The target was a TetR/AcrR family transcriptional regulator, or possibly one domain of it: MAQHKDNARETILTAFQNLLIESRGTSASLDEVARRAGVTKGGLLYHFGSRRALEDALVDRLEAVAAEDLERMRTAPGGALAYYLPLSDYIDSPLDRATVAVGFLAHDHERARTLLATLRSRHQELIAADLGDPLLARVALLLGDGLYYEALTTGTVPGDEVAIIDFVDRLRATPPPGAGI

The starting design was a minibinder of 94 residues: GLDKGEWVYSYFAKQVVARAIEKAEKASKGEATEEERKIFERQKERLEQYLENLAEVEGGEEMLELIEKVLDSDDYAEQKKLLKKIKKKLEKVP

Computed backbone of the complex, before any changes:
């Protein structure tokens, strides 16, 4: 019985998440979420007293999934950079879905906007710890952003991910002229 | 065990094959949207890329043969069955 309540709540939240993604943030009314989740509006309101409560729960979902992923990145045997570049490819993982959905909230939702910025900082910090070079870590972060943007907008699979990792590693091994001035 | 590069590709191959099976199931029922079918094509190609980086692990060449069959198939139910075989082999990779 208690697990039934948890299942309905997660189904409603997933319906909201999916509607945000499918509509690109333009269509996710409580009526539409309830219909998609297969519940009444009253059933939805039992679990989420308002649209803001539903939005906050989605931000909580991203925070939880991202925290688990950050720990995997931090402890990855090949280092944070090697983990980050495949992570930056959109594969419709739970993390991908939550990230894109919360991204559509960010214009009007301060906590969503703050979380997304925090996650970027955490990724950059882990990459910097791996590379030992904050500027190079910033470059790698921006490369990951580019890969994600291409995946979301073009649907193509870039074939050069390993080459990009190798390129960044070569830059670490060969300091630019004038380093240490 | 796996070298450090192989560990990363093994981890992400396991993640993407699980998502690809979900998409293949949905597509086999005629329930996938056009956007979901595009994601599925991307997942299959990404899985191939990851498996190419696992060619030397035990079972790696067999998984490459399986993903090539997935990419050559136009039957979503067949693609799902082949992806499940890849998933089972990946479960044996550390």

The site ran from target Arg72 through Tyr83, Pro86 and Leu87 to a loop carrying Asp89, Ile91 and Asp92, with the stretch from Ala151 to Val162 alongside. The binder met it mainly with its first two helices. All structures and binding outcomes here were computed, and none was measured in an experiment. Mutations always refer to the binder, and the starting design served as the first running best.

The variant p.Phe12His + p.Arg42Asp ranked lower than the running best. Binder Phe12 had rested on target Tyr83, Pro86 and Leu87, while binder Arg42 had formed a salt bridge with target Asp89 and a hydrogen bond to the Thr156 backbone. The variant could not be placed with confidence, but an aspartate facing Asp89 would be expected to turn attraction into repulsion.

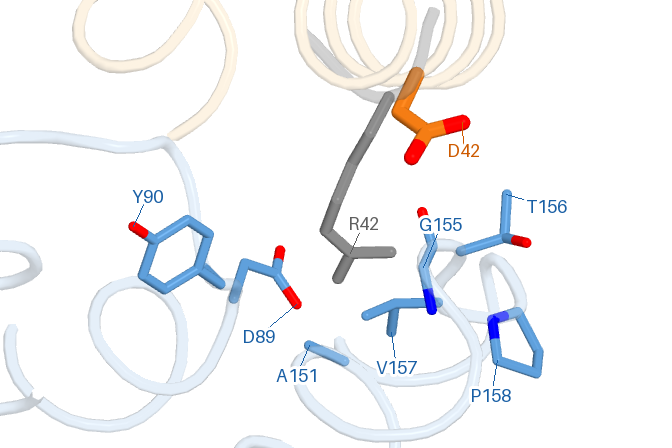
The mutation p.Arg42Asp near target Asp89, Thr156 and Val157, with the old side chain in gray, the new one in orange and target residues in blue. Only one of the repeated predictions is pictured each time, with dashes for its possible hydrogen bonds; the text counts only contacts that most of the models share.

With p.Val8Ile + p.Tyr11Arg, the design underperformed badly in silico. Binder Val8 had only grazed the target, whereas Tyr11 had lain against target Arg72 and Tyr83 and hydrogen-bonded to Arg72. No reliable binding geometry emerged. Replacing that ring with a positive charge beside another arginine was a plausible cause.

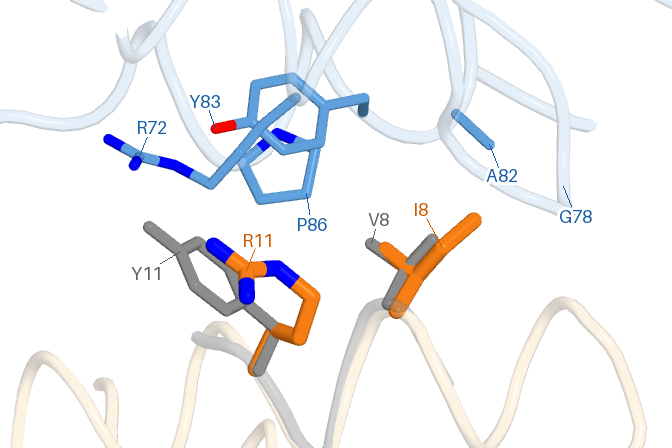
The mutations p.Val8Ile + p.Tyr11Arg overlaid on the earlier pose, near target Arg72, Tyr83 and Pro86.

Next, p.Glu22Asp + p.Arg46Asn ranked far lower. Binder Glu22 had no stable partner, but Arg46 had bridged the target carboxylates Asp89 and Glu161. The variant's placement was uncertain, and a short, neutral asparagine could not have supplied those salt bridges.

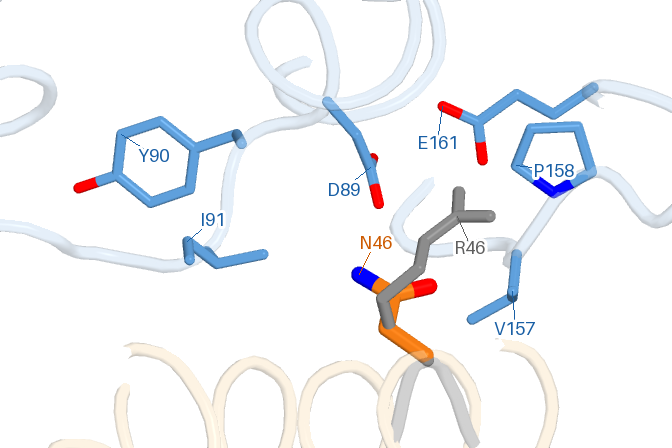
The mutation p.Arg46Asn overlaid on the earlier pose, near target Asp89 and Glu161.

The pair p.Tyr11Met + p.Ile39Leu underperformed the running best in silico. Methionine lacked the ring and hydroxyl that binder Tyr11 had presented to target Arg72 and Tyr83, and leucine reshaped the helix 2 side chain lying against target Asp92. Without a dependable model of the complex, the two effects could not be separated.

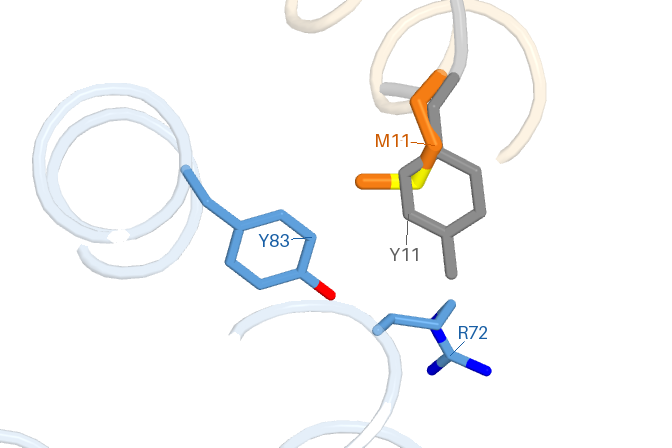
The mutation p.Tyr11Met beside target Arg72 and Tyr83.

For p.Lys4Tyr + p.Ile39Lys, the rank was much lower. Binder Lys4, in the loop before helix 1, had touched target Pro77 and Gly78. A lysine replacing binder Ile39 might seem a natural partner for target Asp92, but the variant found no convincing position on the target, leaving the cause open.

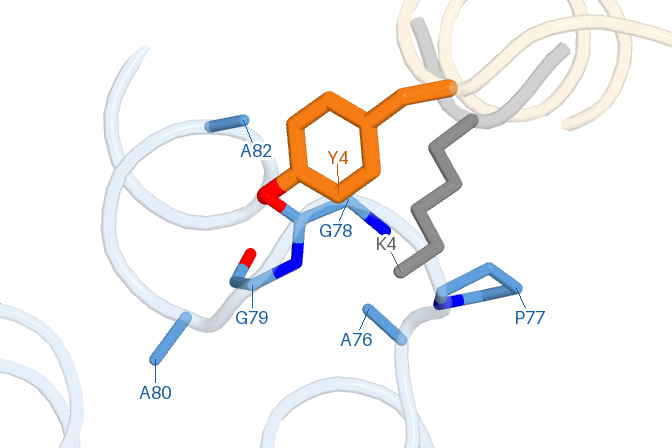
The mutation p.Lys4Tyr overlaid on the earlier pose, near target Ala76, Pro77 and Gly78.

The variant p.Ile39Met + p.Glu45Gln outperformed the starting design in silico and became the running best. Where binder Ile39 had reached only target Asp92, Met39 also lay along Tyr90 and Ile91, suggesting that a flexible, unbranched, nonpolar chain suited this loop. Binder Gln45 touched target Val157 more lightly than the glutamate had, but it removed a negative charge near an acidic surface. Either mutation could have helped.

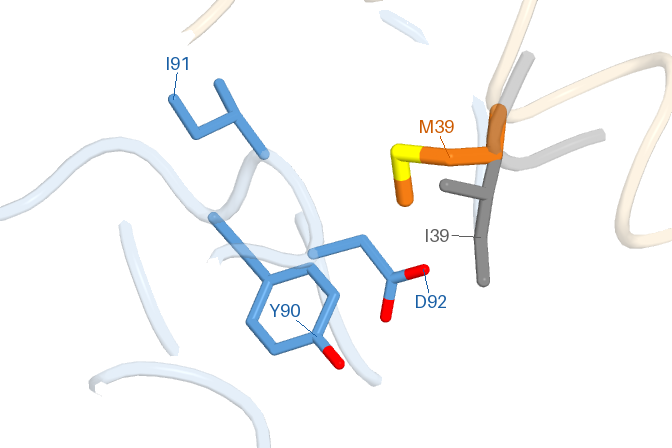
The mutation p.Ile39Met beside target Tyr90, Ile91 and Asp92.

Built on that design, p.Met39Lys + p.Tyr50Trp ranked far lower, and its binding geometry was unresolved. Lysine put a charge where binder Met39 had packed along target Tyr90 to Asp92, and tryptophan enlarged the binder ring resting on target Pro86. Both variants with Lys39 had fared poorly, hinting that length without nonpolar character was not enough, though each carried another mutation.

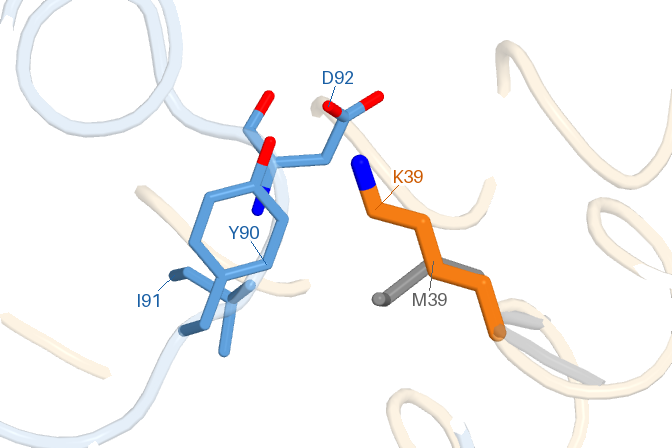
The mutation p.Met39Lys overlaid on the earlier pose, beside target Tyr90, Ile91 and Asp92.

The combination p.Val16Glu + p.Arg19Lys + p.Tyr50Leu underperformed by a wide margin in silico. Binder Val16 had covered target Ile91, Arg19 had stretched across target Asp92, Ser93 and Pro94, and Tyr50 had met target Pro86. The new contacts could not be established, but a carboxylate against the nonpolar Ile91 was a likely liability.

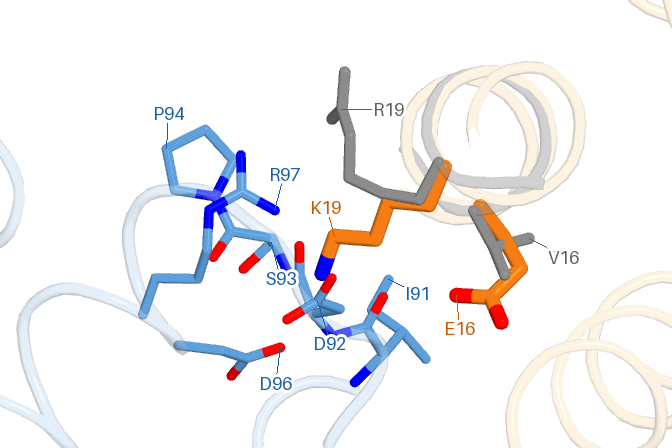
The mutations p.Val16Glu + p.Arg19Lys overlaid on the earlier pose, near target Ile91 to Pro94.

With p.Phe12Arg + p.Val16Ile + p.Arg19Tyr, the design ranked higher, and all three mutations were carried forward. Binder Arg12 kept the phenylalanine's packing on target Tyr83, Pro86 and Leu87 and added a hydrogen bond to the Tyr83 backbone. Binder Ile16 stayed on target Ile91, and Tyr19 joined it there, leaving Asp92 while keeping Ser93 and Pro94. Binder Arg42 and Arg46 also gained hydrogen bonds to the backbone of target Gly155 and Pro158, respectively. Fuller burial of Ile91 and the added backbone bonds may both have contributed.

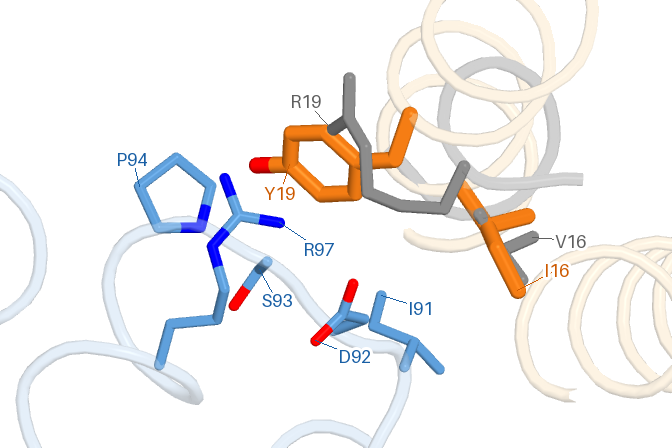
The mutations p.Val16Ile + p.Arg19Tyr near target Ile91, Ser93 and Pro94.

The variant p.Trp7Tyr + p.Gln15Tyr ranked below this running best. The smaller ring at binder position 7 shifted from target Ala76 and Pro77 to Pro77 and Gly78. Binder Tyr15, unlike the glutamine, reached target Leu87 and Ile91 and hydrogen-bonded to Ser93. However, binder Tyr19 lost target Ile91, Arg42 lost Ala151 and Gly155, and binder Lys4 approached the like-charged target Arg172. The new contacts apparently came at the expense of established ones.

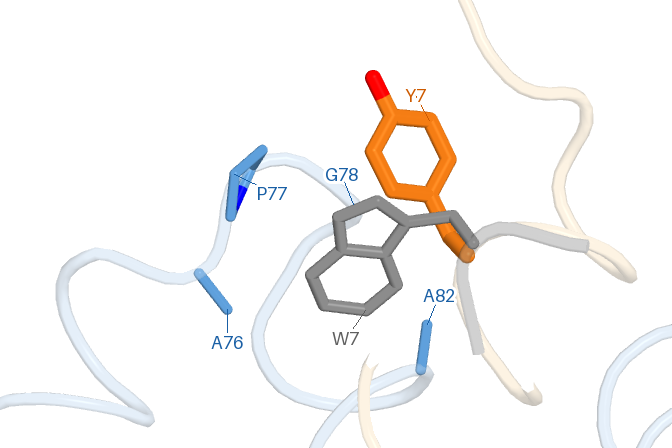
The mutation p.Trp7Tyr near target Ala76, Pro77 and Gly78.

Next, p.Tyr19Ala + p.Lys23Glu underperformed sharply in silico. Alanine only brushed target Ile91, giving up the tyrosine's cover of Ser93 and Pro94. Binder Lys23 had paired with target Asp92, despite lying near target Arg97, and Glu23 replaced that salt bridge with a meeting of negative charges. Binder Arg42 also lost its hold on target Asp89, Gly155 and Thr156, suggesting that the disturbance spread to helix 2.

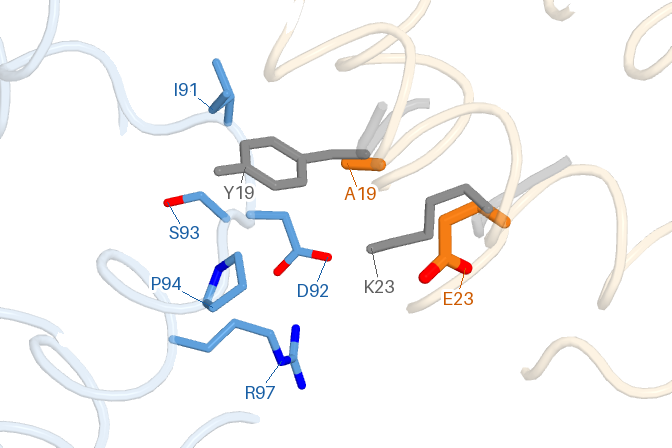
The mutations p.Tyr19Ala + p.Lys23Glu near target Ile91 to Pro94 and Arg97.

For p.Trp7Phe + p.Arg42Ile, the ranking was far lower. Binder Phe7 kept target Pro77 but lost Ala76. Binder Ile42 retained only packing on target Val157, whereas arginine had also touched Ala151, paired with Asp89 and hydrogen-bonded to the backbone of Tyr90, Gly155 and Thr156. A nonpolar side chain could not satisfy those oxygen atoms, which probably explained much of the drop.

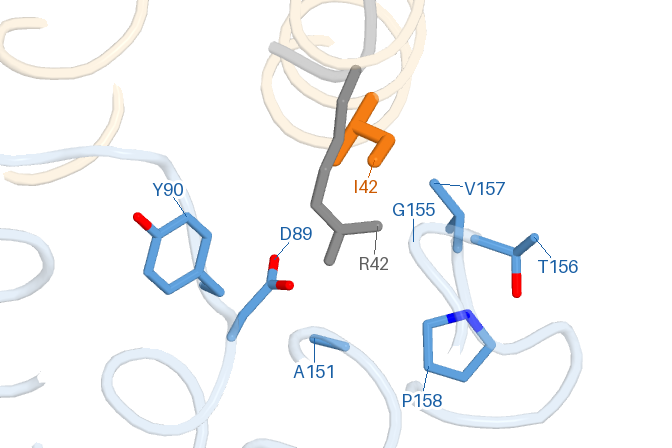
The mutation p.Arg42Ile among target Asp89, Tyr90, Gly155, Thr156 and Val157.

The pair p.Tyr11Ser + p.Arg12Gln ranked lower than the running best. Binder Ser11 lost the ring's packing on target Tyr83 and scarcely reached Arg72. Binder Gln12 kept target Leu87 but gave up Pro86 and Tyr83, including the backbone hydrogen bond. Shortening both side chains seemed to leave this patch poorly covered.

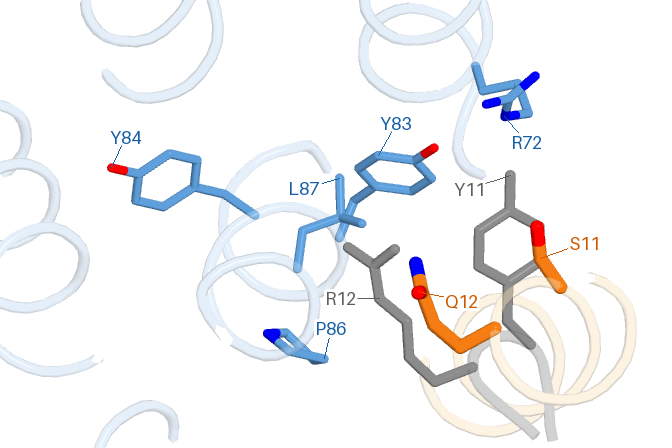
The mutations p.Tyr11Ser + p.Arg12Gln near target Arg72, Tyr83, Pro86 and Leu87.

The variant p.Glu35Ala + p.Lys84Glu strongly outperformed the running best in silico and took its place. Neither binder position 35, in helix 2, nor 84, in helix 4, held a steady target contact before or after. Elsewhere, binder Val8 gained target Tyr83, and Tyr9 gained Pro86 and Glu161, while binder Arg12, Arg42 and Arg46 gave up contacts with target Pro86, Ala151 and Pro158, respectively. These shifts did not clearly explain so large a gain, and an indirect effect on the binder's fold or seating was only a possibility.

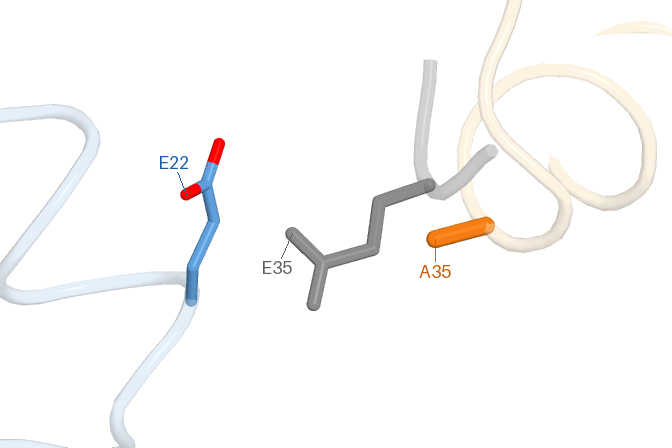
The mutation p.Glu35Ala, shown with target Glu22.

With p.Asp3Asn + p.Tyr11Phe + p.Leu71Lys, the design underperformed in silico. Binder positions 3 and 71 made no lasting target contact in either form. Binder Phe11 still packed against target Arg72 and Tyr83 but, having no hydroxyl, lost the hydrogen bond to Arg72. Binder Tyr9 also lost its packing on target Glu161.

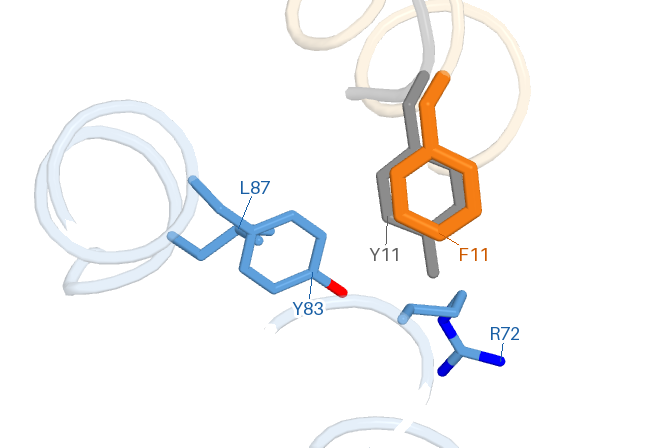
The mutation p.Tyr11Phe near target Arg72, Tyr83 and Leu87.

The combination p.Tyr19Val + p.Glu22Lys + p.Arg46Ile ranked lower. Binder Val19 kept target Ser93 but no longer covered Ile91 or Pro94, and position 22 remained without a partner. Binder Ile46 merely skimmed the surface where arginine had paired with target Asp89 and Glu161. Contacts around binder Val8 and Tyr9 shifted too, but the lost ring and salt bridges were the likelier causes.

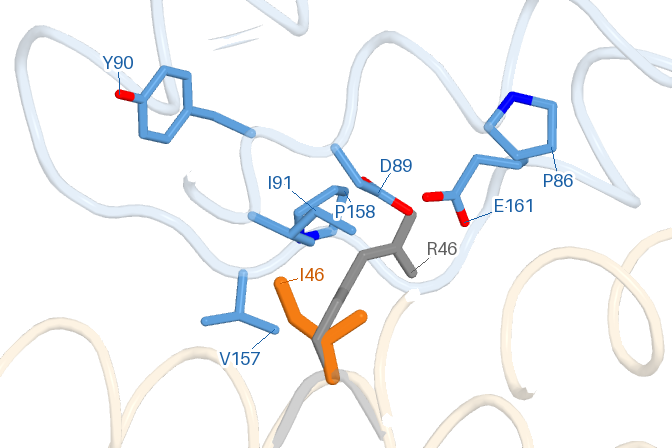
The mutation p.Arg46Ile near target Asp89, Pro158 and Glu161.

Made with binder Leu71 left intact, p.Asp3Asn + p.Tyr11Phe ranked far below the running best. Binder Asn3 again had no steady partner, while Phe11 kept target Tyr83 but lost both packing and hydrogen bonding with Arg72. Binder Tyr9 again left target Glu161. The fuller loss of Arg72 fitted the steeper fall, though the contacts did not show why position 71 should matter.

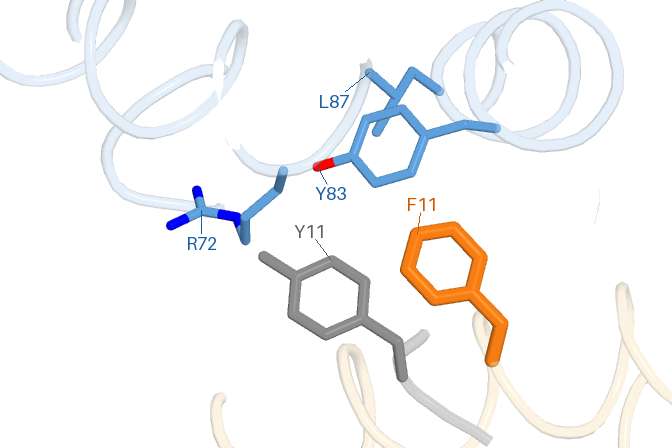
The mutation p.Tyr11Phe with target Arg72, Tyr83 and Leu87.

The variant p.Tyr11Phe + p.Lys89Leu underperformed the running best in silico. Binder position 89, in helix 4, had no steady target contact either way. Binder Phe11 packed on target Arg72 and Tyr83 without the hydrogen bond, and binder Met39 gained target Ile91. Every Phe11 variant had ranked lower, which implicated the missing hydroxyl, although that mutation was never made alone.

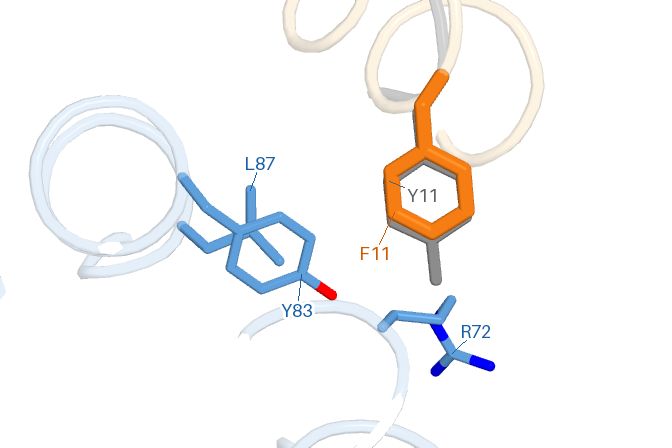
The mutation p.Tyr11Phe beside target Arg72, Tyr83 and Leu87.

The best design overall carried p.Phe12Arg + p.Val16Ile + p.Arg19Tyr + p.Glu35Ala + p.Ile39Met + p.Glu45Gln + p.Lys84Glu. It ranked far higher than the starting design, and its interface was predicted with confidence. Its sequence was: GLDKGEWVYSYRAKQIVAYAIEKAEKASKGEATEAERKMFERQKQRLEQYLENLAEVEGGEEMLELIEKVLDSDDYAEQKKLLEKIKKKLEKVP

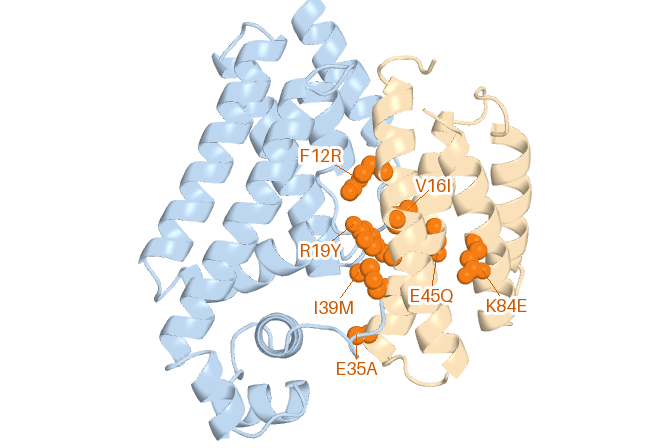
The final complex, with the target in pale blue, the binder in pale orange and the side chains that differ from the start as orange spheres.

Because mutations always came in groups, the preferences of single positions remained inferences. On binder helix 1, the predictions favored large side chains that covered the target: Trp7 on Ala76 and Pro77, Tyr11 on Tyr83 with its hydroxyl bonded to Arg72, and Ile16 and Tyr19 around Ile91. Binder position 12 suited a long chain able both to pack and to donate a hydrogen bond, and in the final model Arg12 lay on target Leu87 and Ile91 and bonded to the Asp89 backbone.

At the target's acidic residues, the predictions favored well-placed positive charges: binder Lys23 for Asp92, Arg42 for Asp89 and nearby backbone oxygens, and Arg46 for Asp89 and Glu161. Binder position 39 did best with a flexible, nonpolar methionine along the target's Tyr90 to Asp92 loop. Gln45, Ala35 and Glu84 belonged to improved variants, although the last two acted without steady contact.

The predictions disfavored acidic side chains at binder positions 16, 23 and 42, lysine at 39, smaller residues at 7 and 19, and every replacement tried for Tyr11, Arg42 or Arg46.